Student: What is the starting design, and how does it sit on its target?

Tutor: It is a nanobody against a pteridine reductase from Cellvibrionaceae, with both chains numbered sequentially rather than by an antibody scheme.

Target: MDSAINPSAPTAIITGSAQRIGKALALALHTQGYNVVLHYFRTSAEPLANKLNAIRAGSAVTVQADLNDAAAANTITQSALQHFSRLDILVNNASSFYPTPIGSATVKQSQDLFNTNALAPFFLSQSCAAPLKEQGGCILNIADIYAETPKRQHTLYCMAKAANAMLTKSLAIELAPDVRVNGIAPGAALWPSETPPSNERDALQKIPLGRIGGTQAIVETALFLLQKGHYITGQIIAVDGGKALAGIA

Starting nanobody: QVQLQESGGGLVQAGGSLRLSCAASGRTSRINEMGWFRQAPGKEREFVAAIYRYGGRTYDADSVKGRFAISRDNAKNTVYLQMNSLKPEDTAVYYCAARVVIIGGNRRERKYYWGQGTQVTVSS

Predicted complex (target, then binder):
């Protein structure tokens, strides 16, 4: 149903696509008919690309890039244009997340946390702006509820996600009217590891909906913002089962 | 409303060259993409080449890659299709198309405009 003069299928870039939310978003967009550019750094996205290409040949490519590298934005953008000739969606999902306790936080950690969570999304959005405008495309930034309600021992990460939240608002103004820019702030979507914590009952009590949301909860809101939210720009929607509003039990 | 007028078609011998022109008039400020399609008798209309407004990127169908080149003169609101090394298989009616993106709307509400076409005939 996309009747662009260039008949190529619509194209999405997903950063941090090899696992968790990024993988789920890439799968969902591919199911919607998008060609996908699967960015990764350490964990290879090749198994995902192979799976997607088995479904539709030529529909997925990978791009390895360190988002701390100045060349990363151009490398990722050019991969989309060289392989698929268009760009319709940018998902800034790649993130670094780790504690930086007061007294032991380093400048290198601050650079990494700000680069991956805020500055790389900015430079990638800047690099993608022209091709996105050509399609009337969209940007989705994966924020975090911790941008508003901090997590203990994560001051630098929380600051970087607050910058990410402001990036969404600022880019929405700057790229209007051609490109919409929104965000999702996940909370309680997945356990930090693949296994529930030993205090699972206590952790679930901190979530008003009483359960983790899974990646599907994030995907549903993402697809709405990307495909249906035509008058929505500059908004960050928490998808967290109410966790951000609940006190500590 | 956008109107498109093609010109430059005609009869040419195999191996020859032609240059097609498509002049856009009317409300052209919102055109994001222009391009060419062609339709041979008894066949479906097929994509030939396109050029984007922002950055001037171009895209060609595999069947014409290396032989055809699309370009644009923004001052004249005109796109060109330079066709070289023409083959009898290139014989078709060539249609100009323009895509306009409606600001703030659904992607599915994009407007497309078509010219009336110009005949290209390549003899052996």
């Amino acid at each position: 149903m996309d009747s662009a003069i260039n008949p190529s299928a619509p194209t999405a870039i997903i950063t941090g696509s090899a696992q968790r939310i990024g993988k789920a978003l890439a799968l969902a967009l591919h199911t919607q008919g998008y060609n996908v550019v699967l960015h990764y750094f350490r964990t290879s996205a090749e198994p995902l690309a192979n799976k997607l290409n088995a479904i539709r040949a030529g529909s997925a490519v990978t791009v390895q890039a360190d988002l701390n590298d100045a060349a990363a934005a151009n490398t990722i953008t050019q991969s989309a244009l060289q392989h698929f000739s268009r760009l319709d969606i940018l998902v800034n999902n790649a993130s670094s997340f780790y504690p930086t306790p007061i007294g032991s936080a380093t400048v290198k950690q601050s650079q990494d946390l700000f680069n991956t969570n805020a500055l790389a999304p900015f430079f990638l959005s800047q690099s993608c702006a022209a091709p996105l405008k050509e399609q009337g495309g969209c940007i989705l930034n994966i924020a975090d509820i911790y941008a508003e309600t901090p997590k203990r021992q994560h001051t630098l990460y929380c600051m970087a996600k607050a910058a990410n939240a402001m990036l969404t608002k600022s880019l929405a103004i700057e790229l209007a009217p051609d490109v919409r820019v929104n965000g999702i702030a996940p909370g309680a979507a997945l356990w930090p590891s693949e296994t529930p914590p030993s205090n699972e009952r206590d952790a679930l009590q901190k979530i008003p909906l009483g359960r983790i949301g899974g990646t599907q909860a994030i995907v549903e809101t993402a697809l709405f913002l990307l495909q249906k939210g035509h008058y929505i720009t500059g908004q960050i929607i928490a998808v967290d089962g109410g966790k951000a509003l609940a006190g500590i039990a | 409303q956008v109107q498109l007028q093609e010109s430059g078609g005609g009869l040419v011998q195999a191996g020859g060259s032609l240059r097609l022109s498509c002049a856009a008039s009317g409300r052209t400020s919102r055109i994001n993409e222009m391009g060419w399609f062609r339709q041979a008798p008894g066949k479906e209309r097929e994509f030939v080449a396109a050029i984007y407004r922002y950055g001037g990127r171009t895209y060609d169908a595999d069947s014409v890659k290396g032989r055809f080149a699309i370009s644009r003169d923004n001052a004249k609101n005109t796109v060109y299709l330079q066709m070289n090394s023409l083959k009898p298989e290139d014989t078709a009616v060539y249609y100009c198309a323009a895509r306009v993106v409606i600001i703030g709307g659904n992607r599915r509400e994009r407007k497309y405009y078509w010219g009336q076409g110009t005949q290209v005939t390549v003899s052996s």

Binder residues from the framework and all three CDR loops surround Ile5, in the target's N-terminal loop. CDR2 lies against target Leu81, Ser85 and the helical stretch from Ala130 to Gln135, which CDR3 also reaches. Every structure and effect here is computed from a prediction of the interface, not measured.

Student: What do Y59L in CDR2 and Y112T in CDR3 do together?

Tutor: The modelled interaction gets weaker. Binder Tyr59 hydrogen-bonds to the backbone of target Ser85, and Tyr112 lies along target Ser3 to Ile5. Both replacements give up an aromatic ring and its reach, but the design has no reliable pose to show which matters.

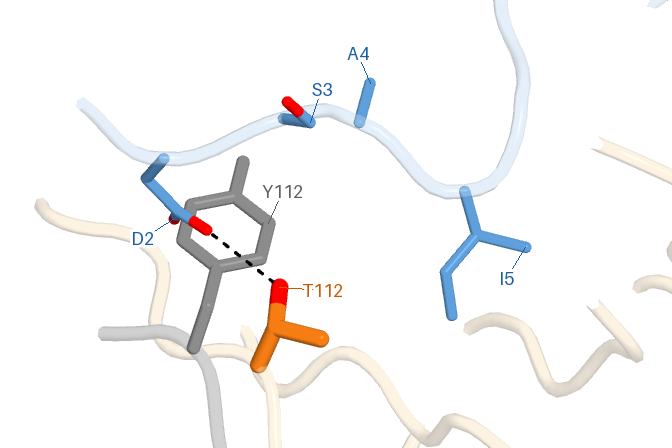
Y112T near target Ser3, Ala4 and Ile5, with the old side chain gray, the new one orange and target residues blue. Here and below, any dashes link polar atoms that lie close in one sampled model; a bond that most other predictions lack is treated as absent in the text.

Student: And Y59A with R107P in CDR3?

Tutor: This pair is predicted to weaken binding. Alanine cannot make Tyr59's hydrogen bond, while proline may constrain the loop where Arg107 only grazes target His230. The placement is uncertain, and either could be responsible.

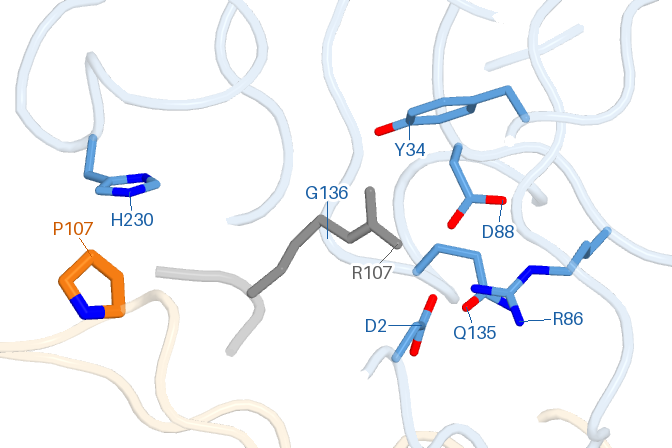
R107P, laid onto the earlier pose, near target Gln135, Gly136 and His230.

Student: What about A50D, R57L and Y59S, all in CDR2?

Tutor: The modelled interaction weakens, leaving no dependable pose. Aspartate brings charge where Ala50 touches the target's hydrophobic Ile5, leucine cannot keep Arg57's salt bridge to target Glu134, and serine is much shorter than Tyr59. Each is a plausible cost.

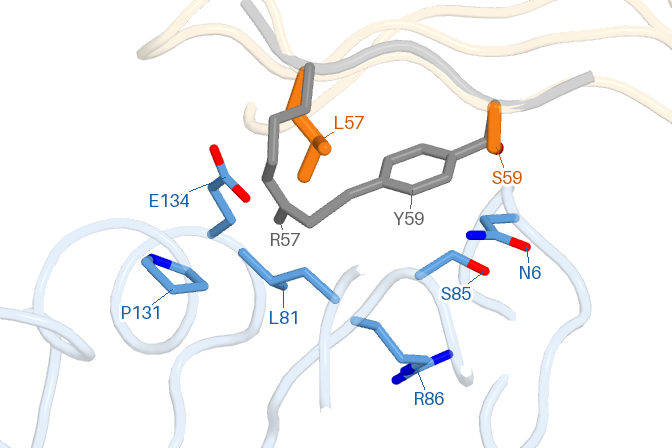
R57L and Y59S, laid onto the earlier pose, near target Leu81, Ser85 and Glu134.

Student: Suppose E33V in CDR1 comes with G105A and N106S in CDR3?

Tutor: Predicted binding is weaker. Valine cannot reproduce Glu33's hydrogen bonds to the backbone of target Ile5 and Asn6. The other two positions merely brush target His230, and no trustworthy pose emerges to separate the effects.

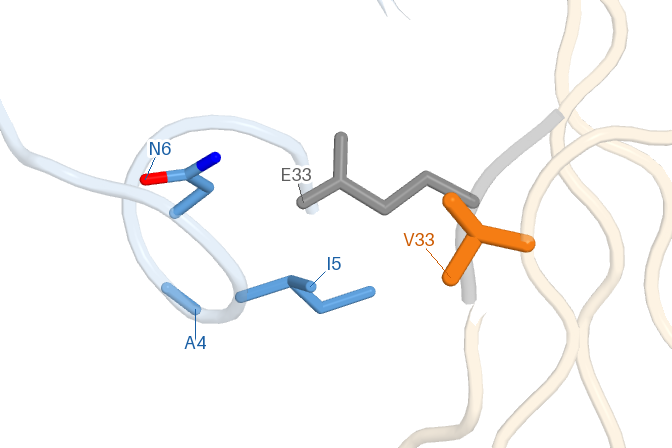
E33V beside target Ala4, Ile5 and Asn6.

Student: And G105A alone?

Tutor: That too is predicted to weaken binding, with the placement unresolved. Gly105's marginal contact doesn't explain it; perhaps the loop needs a backbone shape that glycine allows.

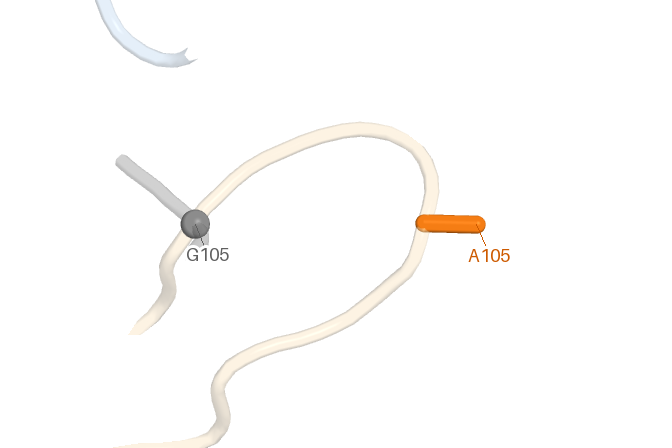
G105A, laid onto the earlier pose, with no target residue close enough to draw.

Student: How do R99Q, R107K and Y112N fare in CDR3?

Tutor: The modelled interaction is about unchanged, so the starting design remains the incumbent, our best so far. Position 99 trades a hydrogen bond to target Glu134's backbone for one to Ser3's, and Lys107 rests against target His230. Asn112 loses the tyrosine's hydrogen bonds and most of its packing. A new salt bridge from binder Arg108 to target Asp178 may help offset the losses.

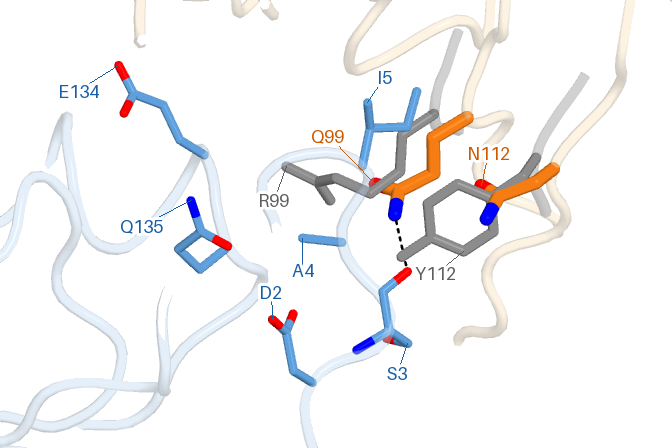
R99Q and Y112N near target Ser3, Ile5 and Glu134.

Student: What does N106V do by itself?

Tutor: Here it makes the modelled interaction weaker. Asn106 hardly meets target His230 and the valine design has no settled pose, so contacts offer no explanation.

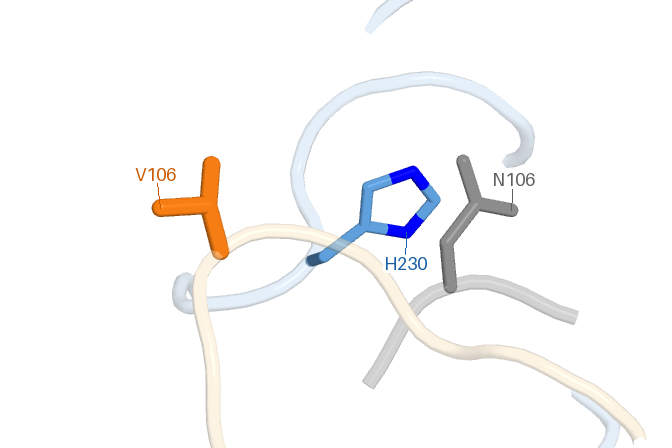
N106V, laid onto the earlier pose, near target His230.

Student: What about Y52R and G55T in CDR2, with R107S?

Tutor: They are predicted to strengthen binding, and this design becomes the incumbent. Arg52 gives up the tyrosine's hydrogen bond to target Gln135, but takes over from binder Arg57 the salt bridge to Glu134 and the bond to Ser85's backbone. Where glycine offered almost nothing, Thr55 nestles against target Ala130 and Pro131 and hydrogen-bonds to Glu134, as does binder Tyr54's backbone. Ser107 makes only faint contact. Surrounding the target's carboxylate with donors probably helps, though no substitution is isolated.

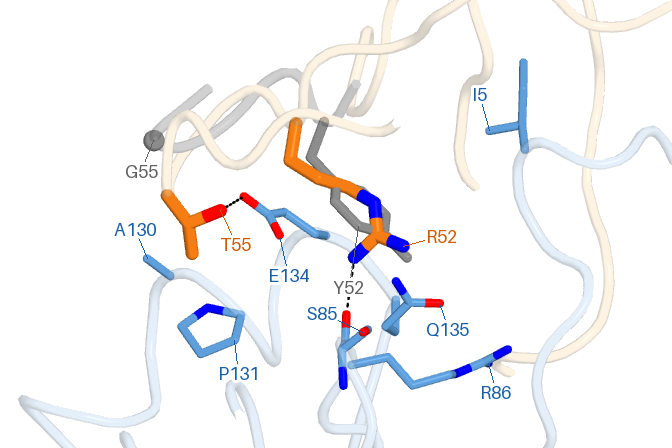
Y52R and G55T near target Ser85, Ala130, Pro131 and Glu134.

Student: And N106V on that background, together with R108K in CDR3?

Tutor: The modelled interaction gets stronger, and both carry forward. Arg108 only skims the target, whereas Lys108 hydrogen-bonds to the backbone of target Gln135. Val106 stays peripheral. Its different showing here could reflect the lysine or the altered background.

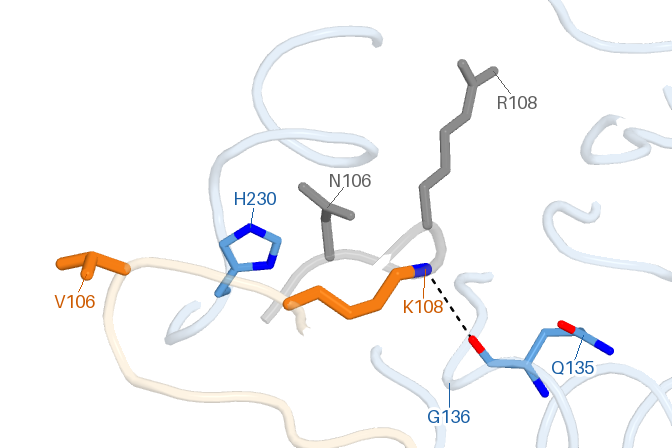
R108K and N106V near target Gln135, Gly136 and His230, with the old binder laid onto the new pose.

Student: What happens with G104T in the same loop?

Tutor: Predicted binding strengthens, so Thr104 joins the incumbent. Both residues scarcely reach target His230, leaving the gain unexplained by contacts. Threonine might steady the loop.

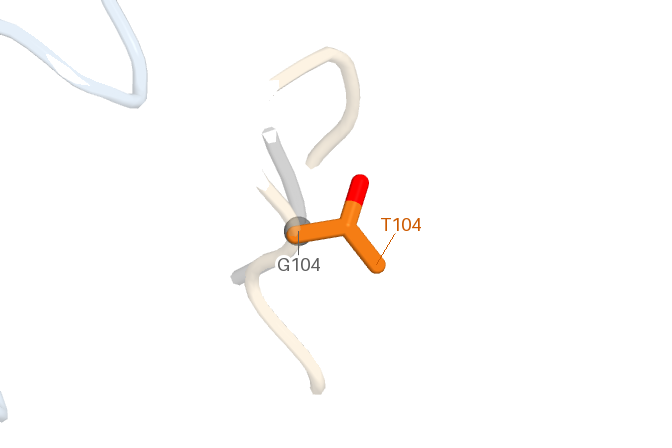
G104T, with no target residue close enough to draw.

Student: And R57G?

Tutor: It is predicted to weaken binding. Binder Arg57 still lies against target Leu81 and hydrogen-bonds to its backbone, while glycine keeps no lasting contact. Binder Tyr112 also loses its packing against Ile5. The long side chain seems useful even without its salt bridge.

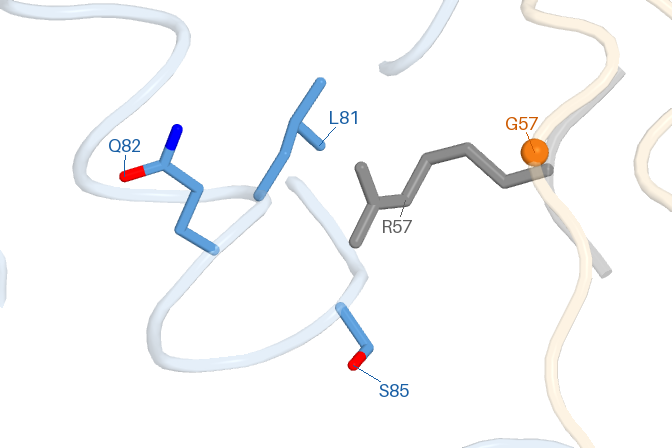
R57G near target Leu81, Gln82 and Ser85.

Student: What does Y54R do in CDR2?

Tutor: The modelled interaction gets much weaker, with no credible pose. Binder Tyr54 covers target Ala130, Lys133 and Glu134. Arginine may fit that surface less well than a ring, and could bring like charge near Lys133.

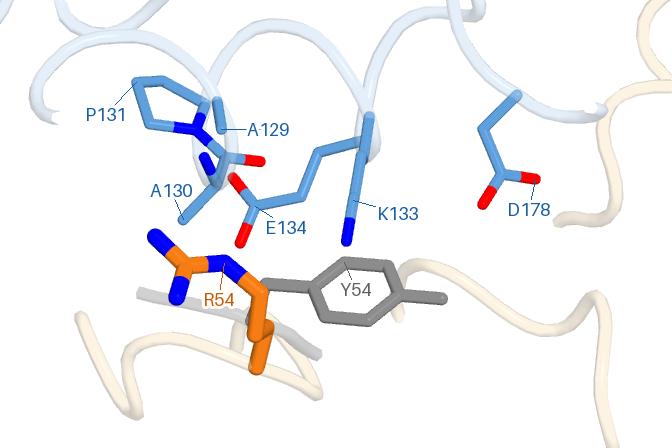
Y54R, laid onto the earlier pose, near target Ala130, Lys133 and Glu134.

Student: How about R52I, Y54S and Y112V?

Tutor: Together they are predicted to weaken binding greatly. Isoleucine cannot form Arg52's salt bridge, serine lacks Tyr54's ring, and valine offers less surface than Tyr112 to target Met1 and Ile5. The pose is too uncertain to apportion the loss.

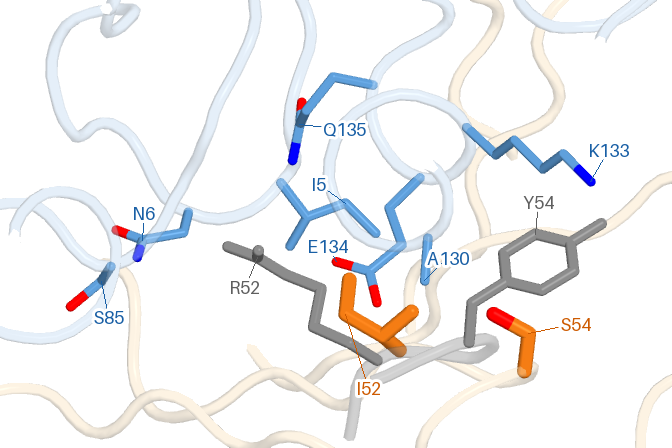
R52I and Y54S near target Ser85, Lys133 and Glu134.

Student: And A50T and Y54H, with R110E in CDR3?

Tutor: Predicted binding stays about level, and the incumbent stands. His54 keeps the tyrosine's contacts, consistent with a ring suiting this spot. Thr50 meets target Ile5 more closely than alanine. Glu110 removes a like-charge pairing with target Arg86 but loses the hydrogen bond to Gln135, so effects may cancel.

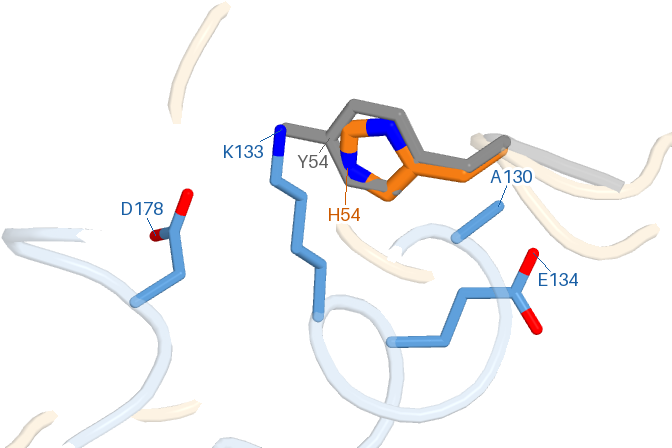
Y54H beside target Ala130, Lys133 and Glu134.

Student: What about A97V and R110F in CDR3?

Tutor: The modelled interaction strengthens, and both enter the incumbent. Val97 presses against target Ile5, which alanine here hardly reaches. Phe110 lies against target Gln135 without arginine's positive charge near Arg86, and binder Arg99 gains a hydrogen bond to Gln135. Better packing and less repulsion are likely reasons, but the credit cannot be divided.

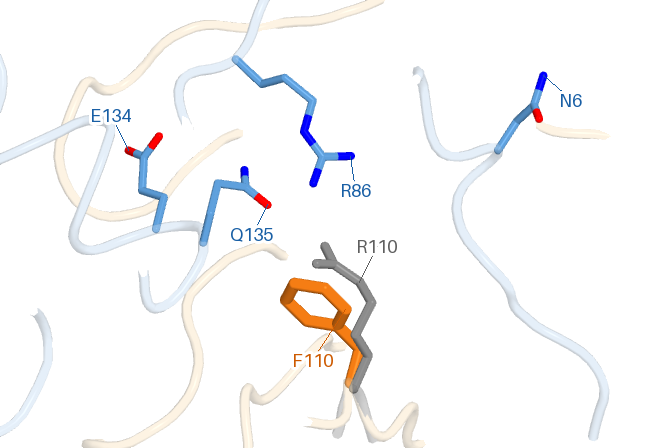
R110F near target Arg86, Glu134 and Gln135.

Student: And F110Y?

Tutor: Predicted binding is essentially the same, so Phe110 stays. The hydroxyl-bearing ring hydrogen-bonds to target Arg86 and Gln135, and binder Val101 gains contact with Gln135. Such bonds may only repay the cost of displacing water.

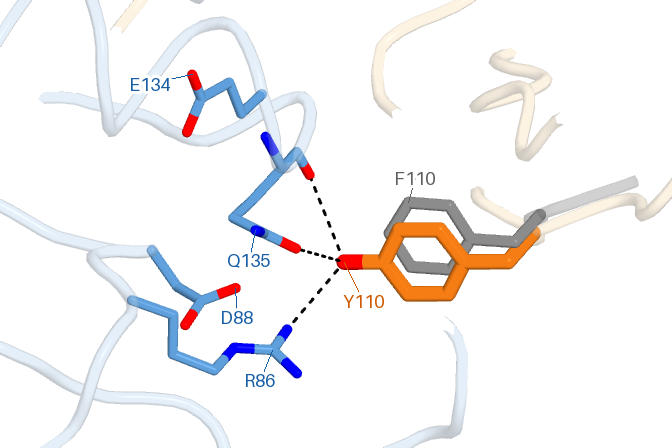
F110Y near target Arg86 and Gln135.

Student: Which design is best overall?

Tutor: The one carrying Y52R, G55T, A97V, G104T, N106V, R107S, R108K and R110F. Its modelled interaction is far stronger than the start's, and its pose is confidently predicted.

Final nanobody: QVQLQESGGGLVQAGGSLRLSCAASGRTSRINEMGWFRQAPGKEREFVAAIRRYTGRTYDADSVKGRFAISRDNAKNTVYLQMNSLKPEDTAVYYCVARVVIITGVSKEFKYYWGQGTQVTVSS

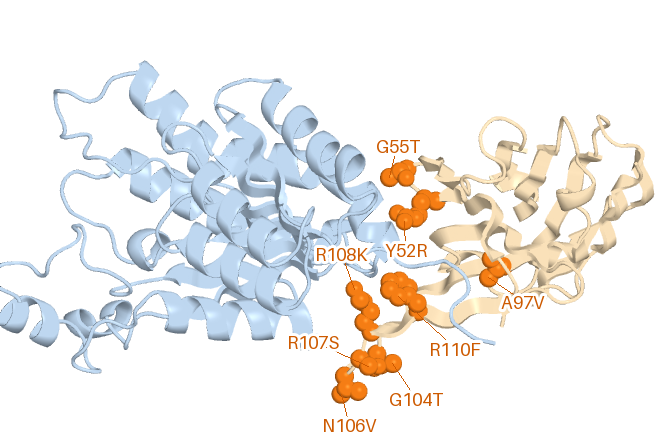
The final complex, target pale blue and binder pale orange, with side chains that differ from the start as orange spheres.

Student: So what does this target want from a binder?

Tutor: The predictions favor surrounding target Glu134 with a positive charge at binder position 52, a ring at 54 and a small hydroxyl-bearing residue at 55. They favor hydrophobic cover for target Ile5, as from Phe37, Val97 and Tyr112, and long hydrogen-bond donors, Arg57 and Tyr59, for the backbone at target Leu81 and Ser85. Around target Gln135, they favor the donors Arg99 and Lys108 and an uncharged aromatic at 110. Several of these preferences rest on grouped substitutions.

The clearest things to avoid are arginine at binder position 54 and glycine at 57. Replacing Tyr59 also looks risky, though it is never changed alone. Positions 104 to 106 call for care: the predictions favor Thr104 and, on the starting background, Gly105, although both hardly contact the target.